The target is a TetR family transcriptional regulator from Lacticaseibacillus.

Target sequence: MYQNLPQAKQERVEAALLKEFSTHALADAQVARIVSTANIARGAFYHYFSDLQDAYLYLFGQVMQAVHRNVPKSGDMYQATADFVNGAVDSEYHDLLRQHFAHNAAMLPSHQPTVDLPPIAWAQMTLCHETIRLSLIDSEHKAQHLANLKHALAKLAE

Starting binder: MSEEEFEEKLEKIEEILEFFQEIAEELDELMEKAEEEGNPSLFKALMKLRKELRYLYYDYYWFYIIFFARPDVQEKLEEKEEQ

Folding the sequences together gives this model.
Amino acid sequence: MYQNLPQAKQERVEAALLKEFSTHALADAQVARIVSTANIARGAFYHYFSDLQDAYLYLFGQVMQAVHRNVPKSGDMYQATADFVNGAVDSEYHDLLRQHFAHNAAMLPSHQPTVDLPPIAWAQMTLCHETIRLSLIDSEHKAQHLANLKHALAKLAE
Amino acid sequence: MSEEEFEEKLEKIEEILEFFQEIAEELDELMEKAEEEGNPSLFKALMKLRKELRYLYYDYYWFYIIFFARPDVQEKLEEKEEQ
């Protein structure tokens, strides 16, 4: 349904979502501001999205595709992490991604099957995820966070 | 994890993400049909299902991009059910 809208209207709606979720955490977002910014009726918002979480997930998916196009298939976890972080920080989506890791991720369902991972794989994954989170929340020290990750992953591979 | 094991798991996650996109396209078509037929109850039910699919896509996409070591979760759940 939403995907059938004229491109200009889709762009207005996406820009309104980006503004709202970049400047407010998901818990504080308001449909009223989104529909005012997009110049659409409130009923139209609920025709496109079930609720604010649905709209957030839609926008997040669009942004992720725009920030990072490929995951290295060579198994180089450091380079994959660094590419994502650098692309995200340098993009127009930095504020949205900061809000995501600082406030919104805990509000979304996810699978966290941590007990079955081999200890080294668990450690590597945990370090990569925390480095992404820190680099987006504390981007002034991005280079330090990435350097710490590189060193730690190298030690785990010894 | 060996490089071959990593590549196999990554391919499996990619297949799952493609499957979710195929389901999403089918749901979008059904929602259009429900709207054309004037069935708002079905339309709203399909929208809720569409939201649940976005949650699944989000969860597996993060697993694919950020957490390379989790492609075998479904296999472990199947093993537990067989016990």

All structures and binding effects here are model predictions, so experiments might show something different.

Q: The starting binder is the first reference. Its Met47 lies against target His47, Phe49 and Ser50, Lys51 forms a salt bridge with target Asp51, and Tyr58 nestles among target Leu57, Phe60, His100 and Leu108, hydrogen-bonding to His100. How do Met47Ile, Lys51Asn and Tyr58Glu fare?

A: The variant scores far below the reference and cannot be placed reliably on the target. Putting a charge in Tyr58's largely nonpolar site is a plausible cause, though all three edits may contribute.

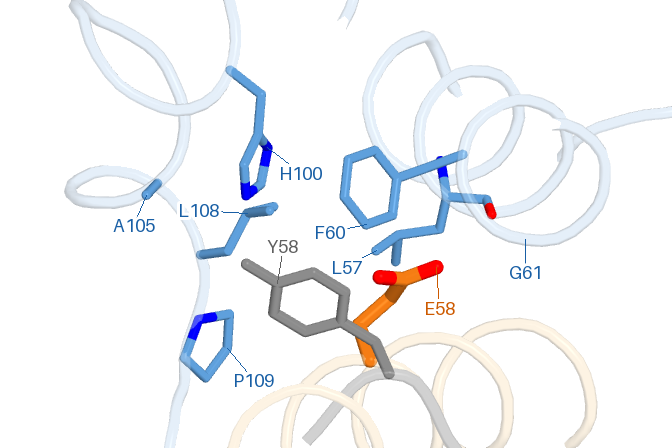
Tyr58Glu overlaid on the earlier pose near target Leu57, Phe60 and His100, with the old side chain gray, the new orange and target residues blue. Only one of the repeated predictions is pictured each time, with dashes for its possible hydrogen bonds; a bond that most other predictions lack is treated as absent in the text.

Q: What about Phe6Leu, Met47Asp and Lys48Met? Of the old residues, only Met47 touches the target consistently.

A: This trial also scores far below the reference, and its binding position is uncertain. A short, charged aspartate is probably a poor substitute for methionine beside the target's aromatic rings.

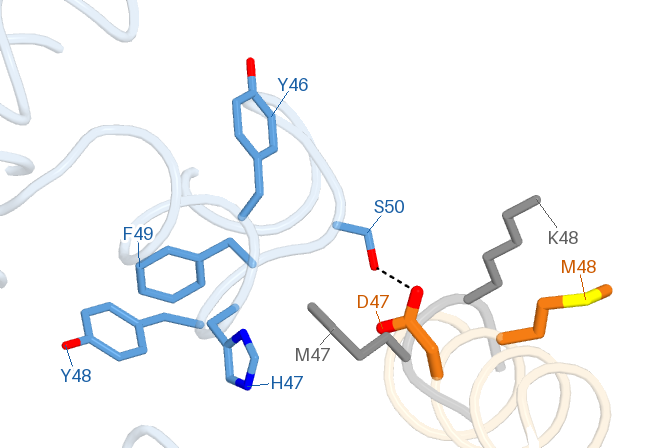
Met47Asp and Lys48Met near target His47, Phe49 and Ser50.

Q: Binder Asp59 hydrogen-bonds to target His111, and Phe68 rests on target Val71 and Ala80. What follows from Met47Leu, Asp59Asn and Phe68Met?

A: The design scores about level with the reference, which stays. Leu47 keeps target Phe49 and Ser50 and adds a backbone hydrogen bond to the latter. Asn59 only grazes the target loop, and Met68 has no lasting partner. The lost contacts may be dispensable, or offset by the new bond.

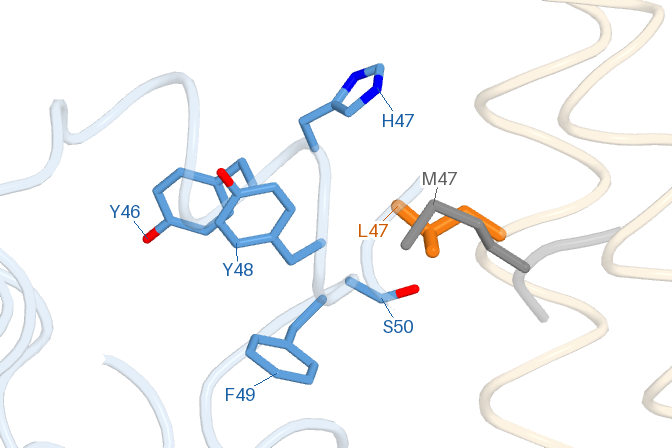
Met47Leu near target His47, Phe49 and Ser50.

Q: Binder Arg54 pairs with target Asp54 and leans on target Leu57 and Tyr58, while Arg70 has no regular contact. How do Arg54His, Phe68Leu and Arg70Lys compare?

A: They score far below the reference, with no dependable bound arrangement. Histidine is shorter than arginine and mostly neutral, so a lost salt bridge is one likely cost.

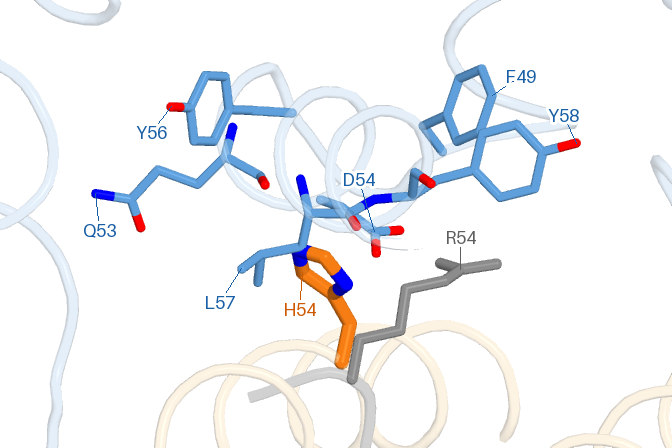
Arg54His overlaid on the earlier pose near target Asp54, Leu57 and Tyr58.

Q: The next trial combines Met47Ala, Arg54Lys and Phe67Trp, the last replacing a ring that touches target Met125. What happens?

A: Again the variant scores far below the reference, and its placement is doubtful. Alanine removes most of the packing surface at binder position 47. Lysine keeps the charge at 54 but lacks arginine's broad hydrogen-bonding tip. Either could matter, as could the bulkier Trp67.

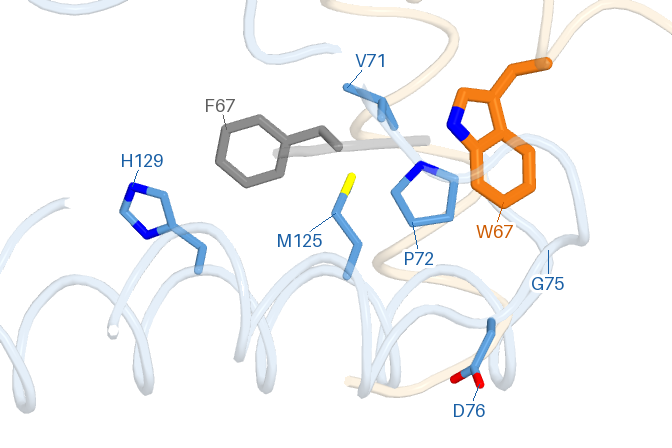
Phe67Trp overlaid on the earlier pose near target Val71, Met125 and His129.

Q: On the binder's first helix, Glu32 hydrogen-bonds to target Asn4 and Glu35 to target His47. What do Glu32Arg, Glu35Arg and Lys51Met do?

A: The result scores far below the reference, and no convincing complex emerges. Reversing two charges while removing the partner of target Asp51 probably disrupts too many polar contacts.

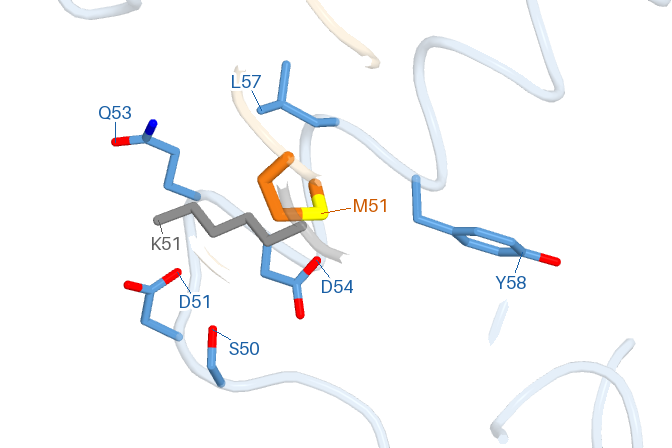
Lys51Met near target Asp51, Gln53 and Asp54.

Q: Lys51Ala and Arg54Ile replace the partners of target Asp51 and Asp54, and Phe67Met replaces the ring on target Met125. Where does this land?

A: It scores below the reference. The binder shifts, bringing Ala51 to target Leu57, Ile54 to target Gly61 and Met67 to target Ala121. Both salt bridges vanish, along with the hydrogen bonds from binder Glu32 and Glu35. The new nonpolar contacts apparently do not compensate.

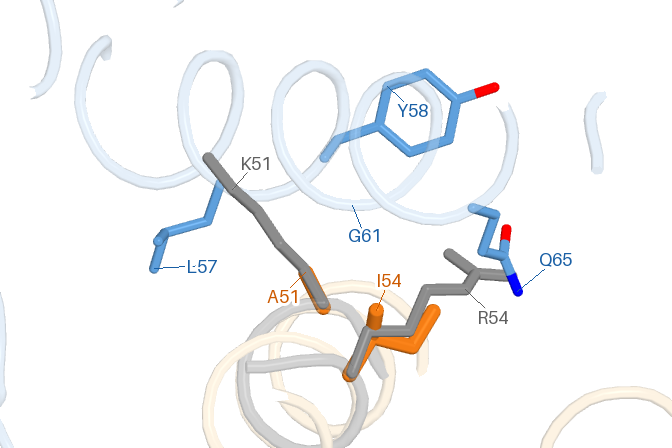
Lys51Ala and Arg54Ile near target Leu57, Tyr58 and Gly61, with the old binder overlaid on the new pose.

Q: Binder Tyr61 touches target Met64, Ile66 touches target His129, and Lys9 has no consistent partner. How do Lys9Phe, Tyr61Trp and Ile66Trp perform?

A: This design scores above the reference and replaces it, so all three edits carry forward. Trp61 spans target Met64 and His68, Trp66 brushes target Ile132, and Phe9 still has no partner. The binder also moves: Arg50 gains a salt bridge to target Asp54, and Tyr55 trades its hydrogen bond to target Gln53 for one to the backbone of target Pro109. The larger rings may favor this seating, but no edit is tested alone.

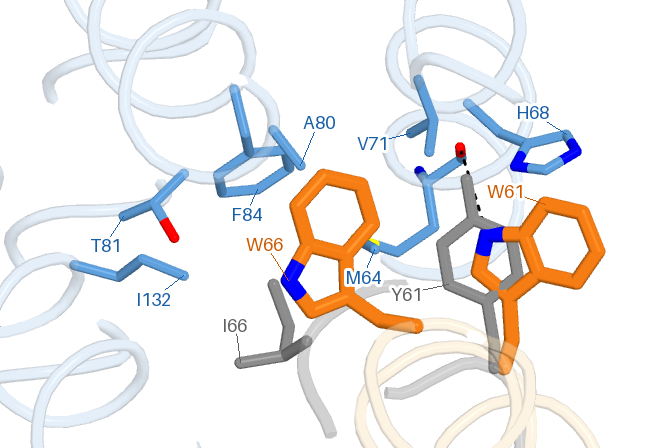
Tyr61Trp and Ile66Trp near target Met64, His68 and Ile132.

Q: In the new reference, binder Tyr57 lies on target Gly61, while Phe67 and Leu77 lack stable contacts. What comes of Tyr57Pro, Phe67Tyr and Leu77Phe?

A: They score far below the reference. Tyr67 reaches target Met77, Ala121, Gln124 and Met125, and Phe77 meets target Pro118. However, Pro57 loses its contact, the binder shifts, and its Tyr58 leaves target His100. Proline cannot donate a backbone hydrogen bond and probably distorts the main contact helix.

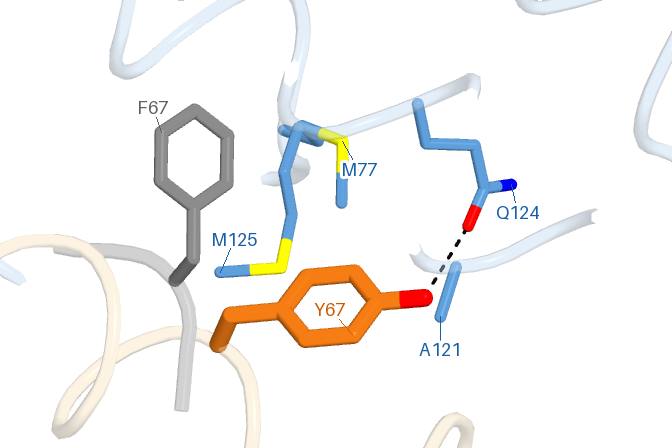
Phe67Tyr near target Met77, Gln124 and Met125, with the old binder overlaid on the new pose.

Q: Binder Tyr58 now hydrogen-bonds to both target His100 and the backbone of target Leu108. Trp61 covers target Met64 and His68, and Trp62 touches target Met64 and Phe101. What is the effect of Tyr58Phe, Trp61Leu and Trp62Leu?

A: The variant scores far below the reference. Phe58 keeps the packing but, without a hydroxyl, loses both hydrogen bonds. Leu61 retains only target Met64, and Leu62 holds no contact. Hydroxyl and ring size may both matter, since this trial cannot separate them.

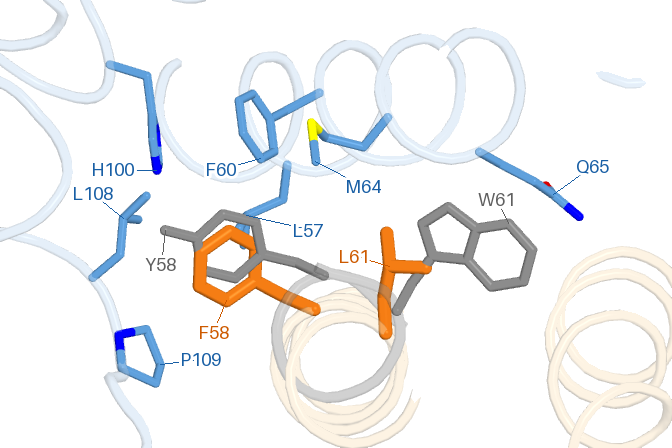
Tyr58Phe and Trp61Leu near target Met64, His100 and Leu108.

Q: Binder Glu14 pairs with target Lys73, Glu35 bonds to target His47, and Met47 lies along target residues 47 to 50. How do Glu14Gln, Glu35Lys and Met47Leu do?

A: Together they score below the reference. Gln14 loses the salt bridge, Lys35 only skims the target, and Leu47 again contacts target Phe49 and Ser50. As the binder shifts, its Arg50 releases target Asp54. Met47Leu appeared earlier in a level result, so the charge changes are the likelier cause.

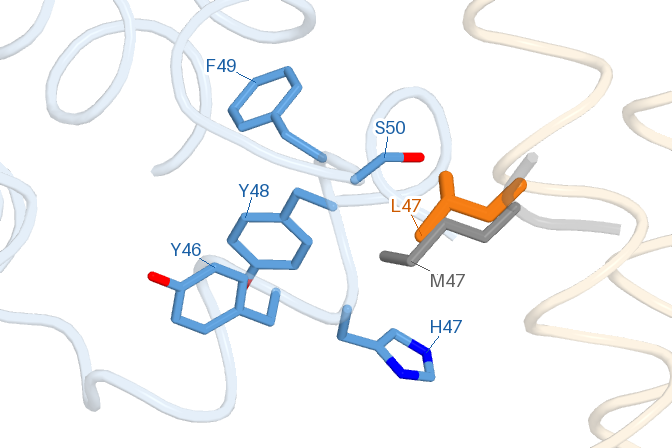
Met47Leu near target His47, Tyr48, Phe49 and Ser50.

Q: Binder Phe6, Asp72 and Val73 have no regular target partners. What results from Phe6Glu, Asp72Tyr and Val73Met?

A: The design scores about even with the reference and is not kept. None of the new side chains finds a partner, and the few contacts gained elsewhere seem to count for little.

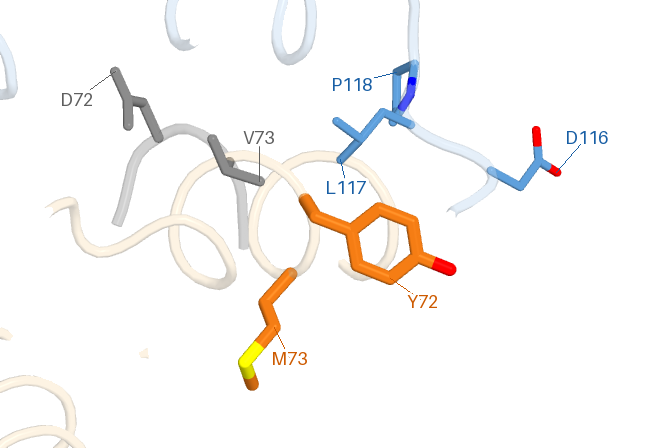
Asp72Tyr and Val73Met near target Asp116, Leu117 and Pro118, with the old binder overlaid on the new pose.

Q: Binder Glu14 pairs with target Lys73, Lys51 bonds to target Asp51 and Gln53, and Arg70 grazes target Met77. How do Glu14Lys, Lys51Leu and Arg70Lys fare?

A: This trial scores far below the reference. Lys14 and Lys70 have no lasting contacts, and Leu51 merely rests against target Asp54. Binder Tyr55 and Tyr58 also lose their hydrogen bonds to the target backbone. Removing two salt bridges probably accounts for much of the drop.

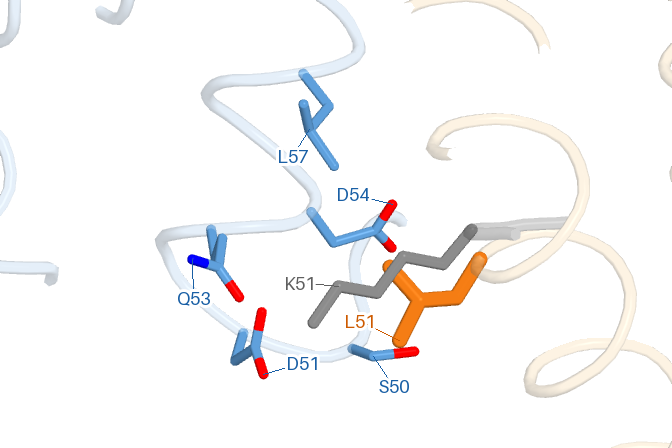
Lys51Leu near target Asp51, Gln53 and Asp54.

Q: Where the binder's second helix ends, Phe68 and Ala69 now lack steady partners, and Arg70 only brushes target Met77. What about Phe68Trp, Ala69Ile and Arg70Tyr?

A: The variant scores above the reference and takes its place, with all three edits retained. Trp68 meets target Val71 and Lys73, Ile69 meets target Cys128, and Tyr70 lies against target Leu117 and Met125. Binder Ile65 also reaches target Phe84, although Asp59 loses one hydrogen bond to target His111. Together, the edits likely bury nonpolar surface that was poorly covered.

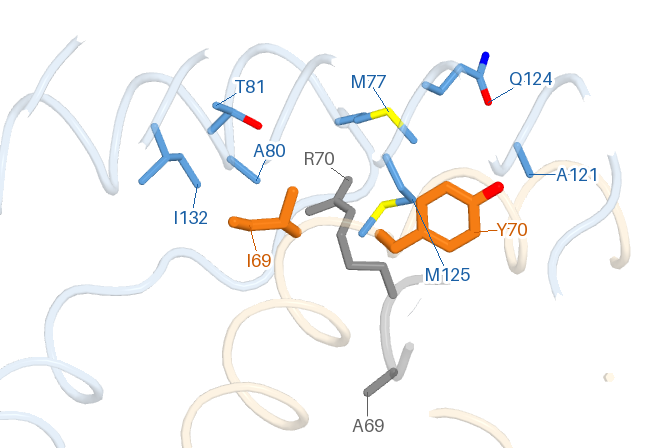
Ala69Ile and Arg70Tyr near target Met77, Met125 and Ile132, with the old binder overlaid on the new pose.

Q: Binder Met47 still lies by target Phe49, Arg54 pairs with target Asp54, and Trp62 contacts target Phe60, Phe101 and Ser110. How do Met47Lys, Arg54Tyr and Trp62Gln compare?

A: They score below the reference. The binder shifts, and Lys47 hydrogen-bonds to the backbone of target Tyr46 and His47. Tyr54 touches target Leu57 and Tyr58 but cannot form the salt bridge, and Gln62 only grazes target Gln112. The lost charge pair and aromatic packing probably outweigh the new bonds.

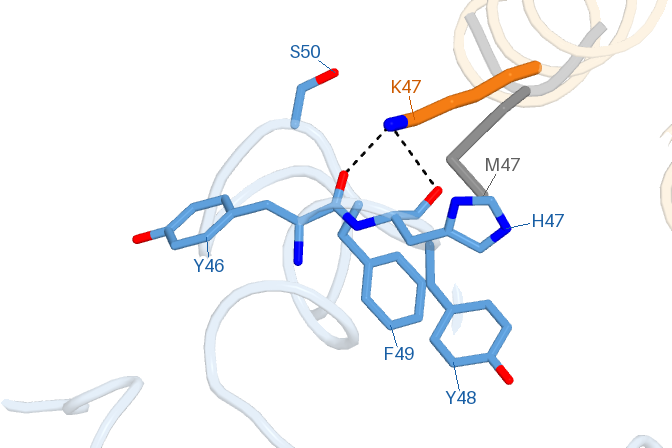
Met47Lys near target Tyr46, His47 and Phe49, with the old binder overlaid on the new pose.

The best design overall carries Lys9Phe, Tyr61Trp, Ile66Trp, Phe68Trp, Ala69Ile and Arg70Tyr. It scores far above the starting binder, and its interface is predicted with confidence.

Final binder: MSEEEFEEFLEKIEEILEFFQEIAEELDELMEKAEEEGNPSLFKALMKLRKELRYLYYDYWWFYIWFWIYPDVQEKLEEKEEQ

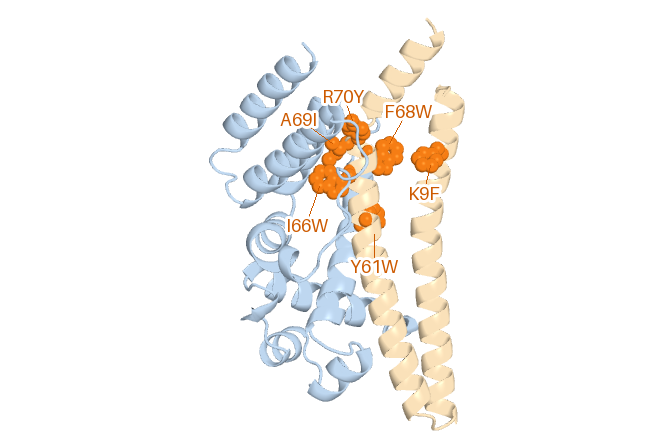
The final complex, with the target pale blue, the binder pale orange and side chains changed from the start as orange spheres.

The predictions favor an intact second helix on the binder, offering positive charges and then large nonpolar side chains. Arg50, Lys51 and Arg54 face target Asp51 and Asp54. Just before them, methionine suits position 47 beside target Phe49, and leucine may be tolerated. Tyrosines at binder positions 55 and 58 combine packing with hydrogen bonds to target His100 and the loop at Leu108 and Pro109.

Further along, the predictions favor tryptophans at binder positions 61, 62 and 66, covering target Met64, His68, Phe60, Phe101 and Met125. Binder Trp68, Ile69 and Tyr70 extend that cover to target Val71, Cys128 and Leu117. On the first helix, Glu14 and Glu32 supply polar contacts to target Lys73 and Asn4.

Because edits come in groups, individual contributions remain inferences. Still, the predictions argue against removing or reversing the paired charges, shrinking the central aromatic residues, or putting proline in the contact helix.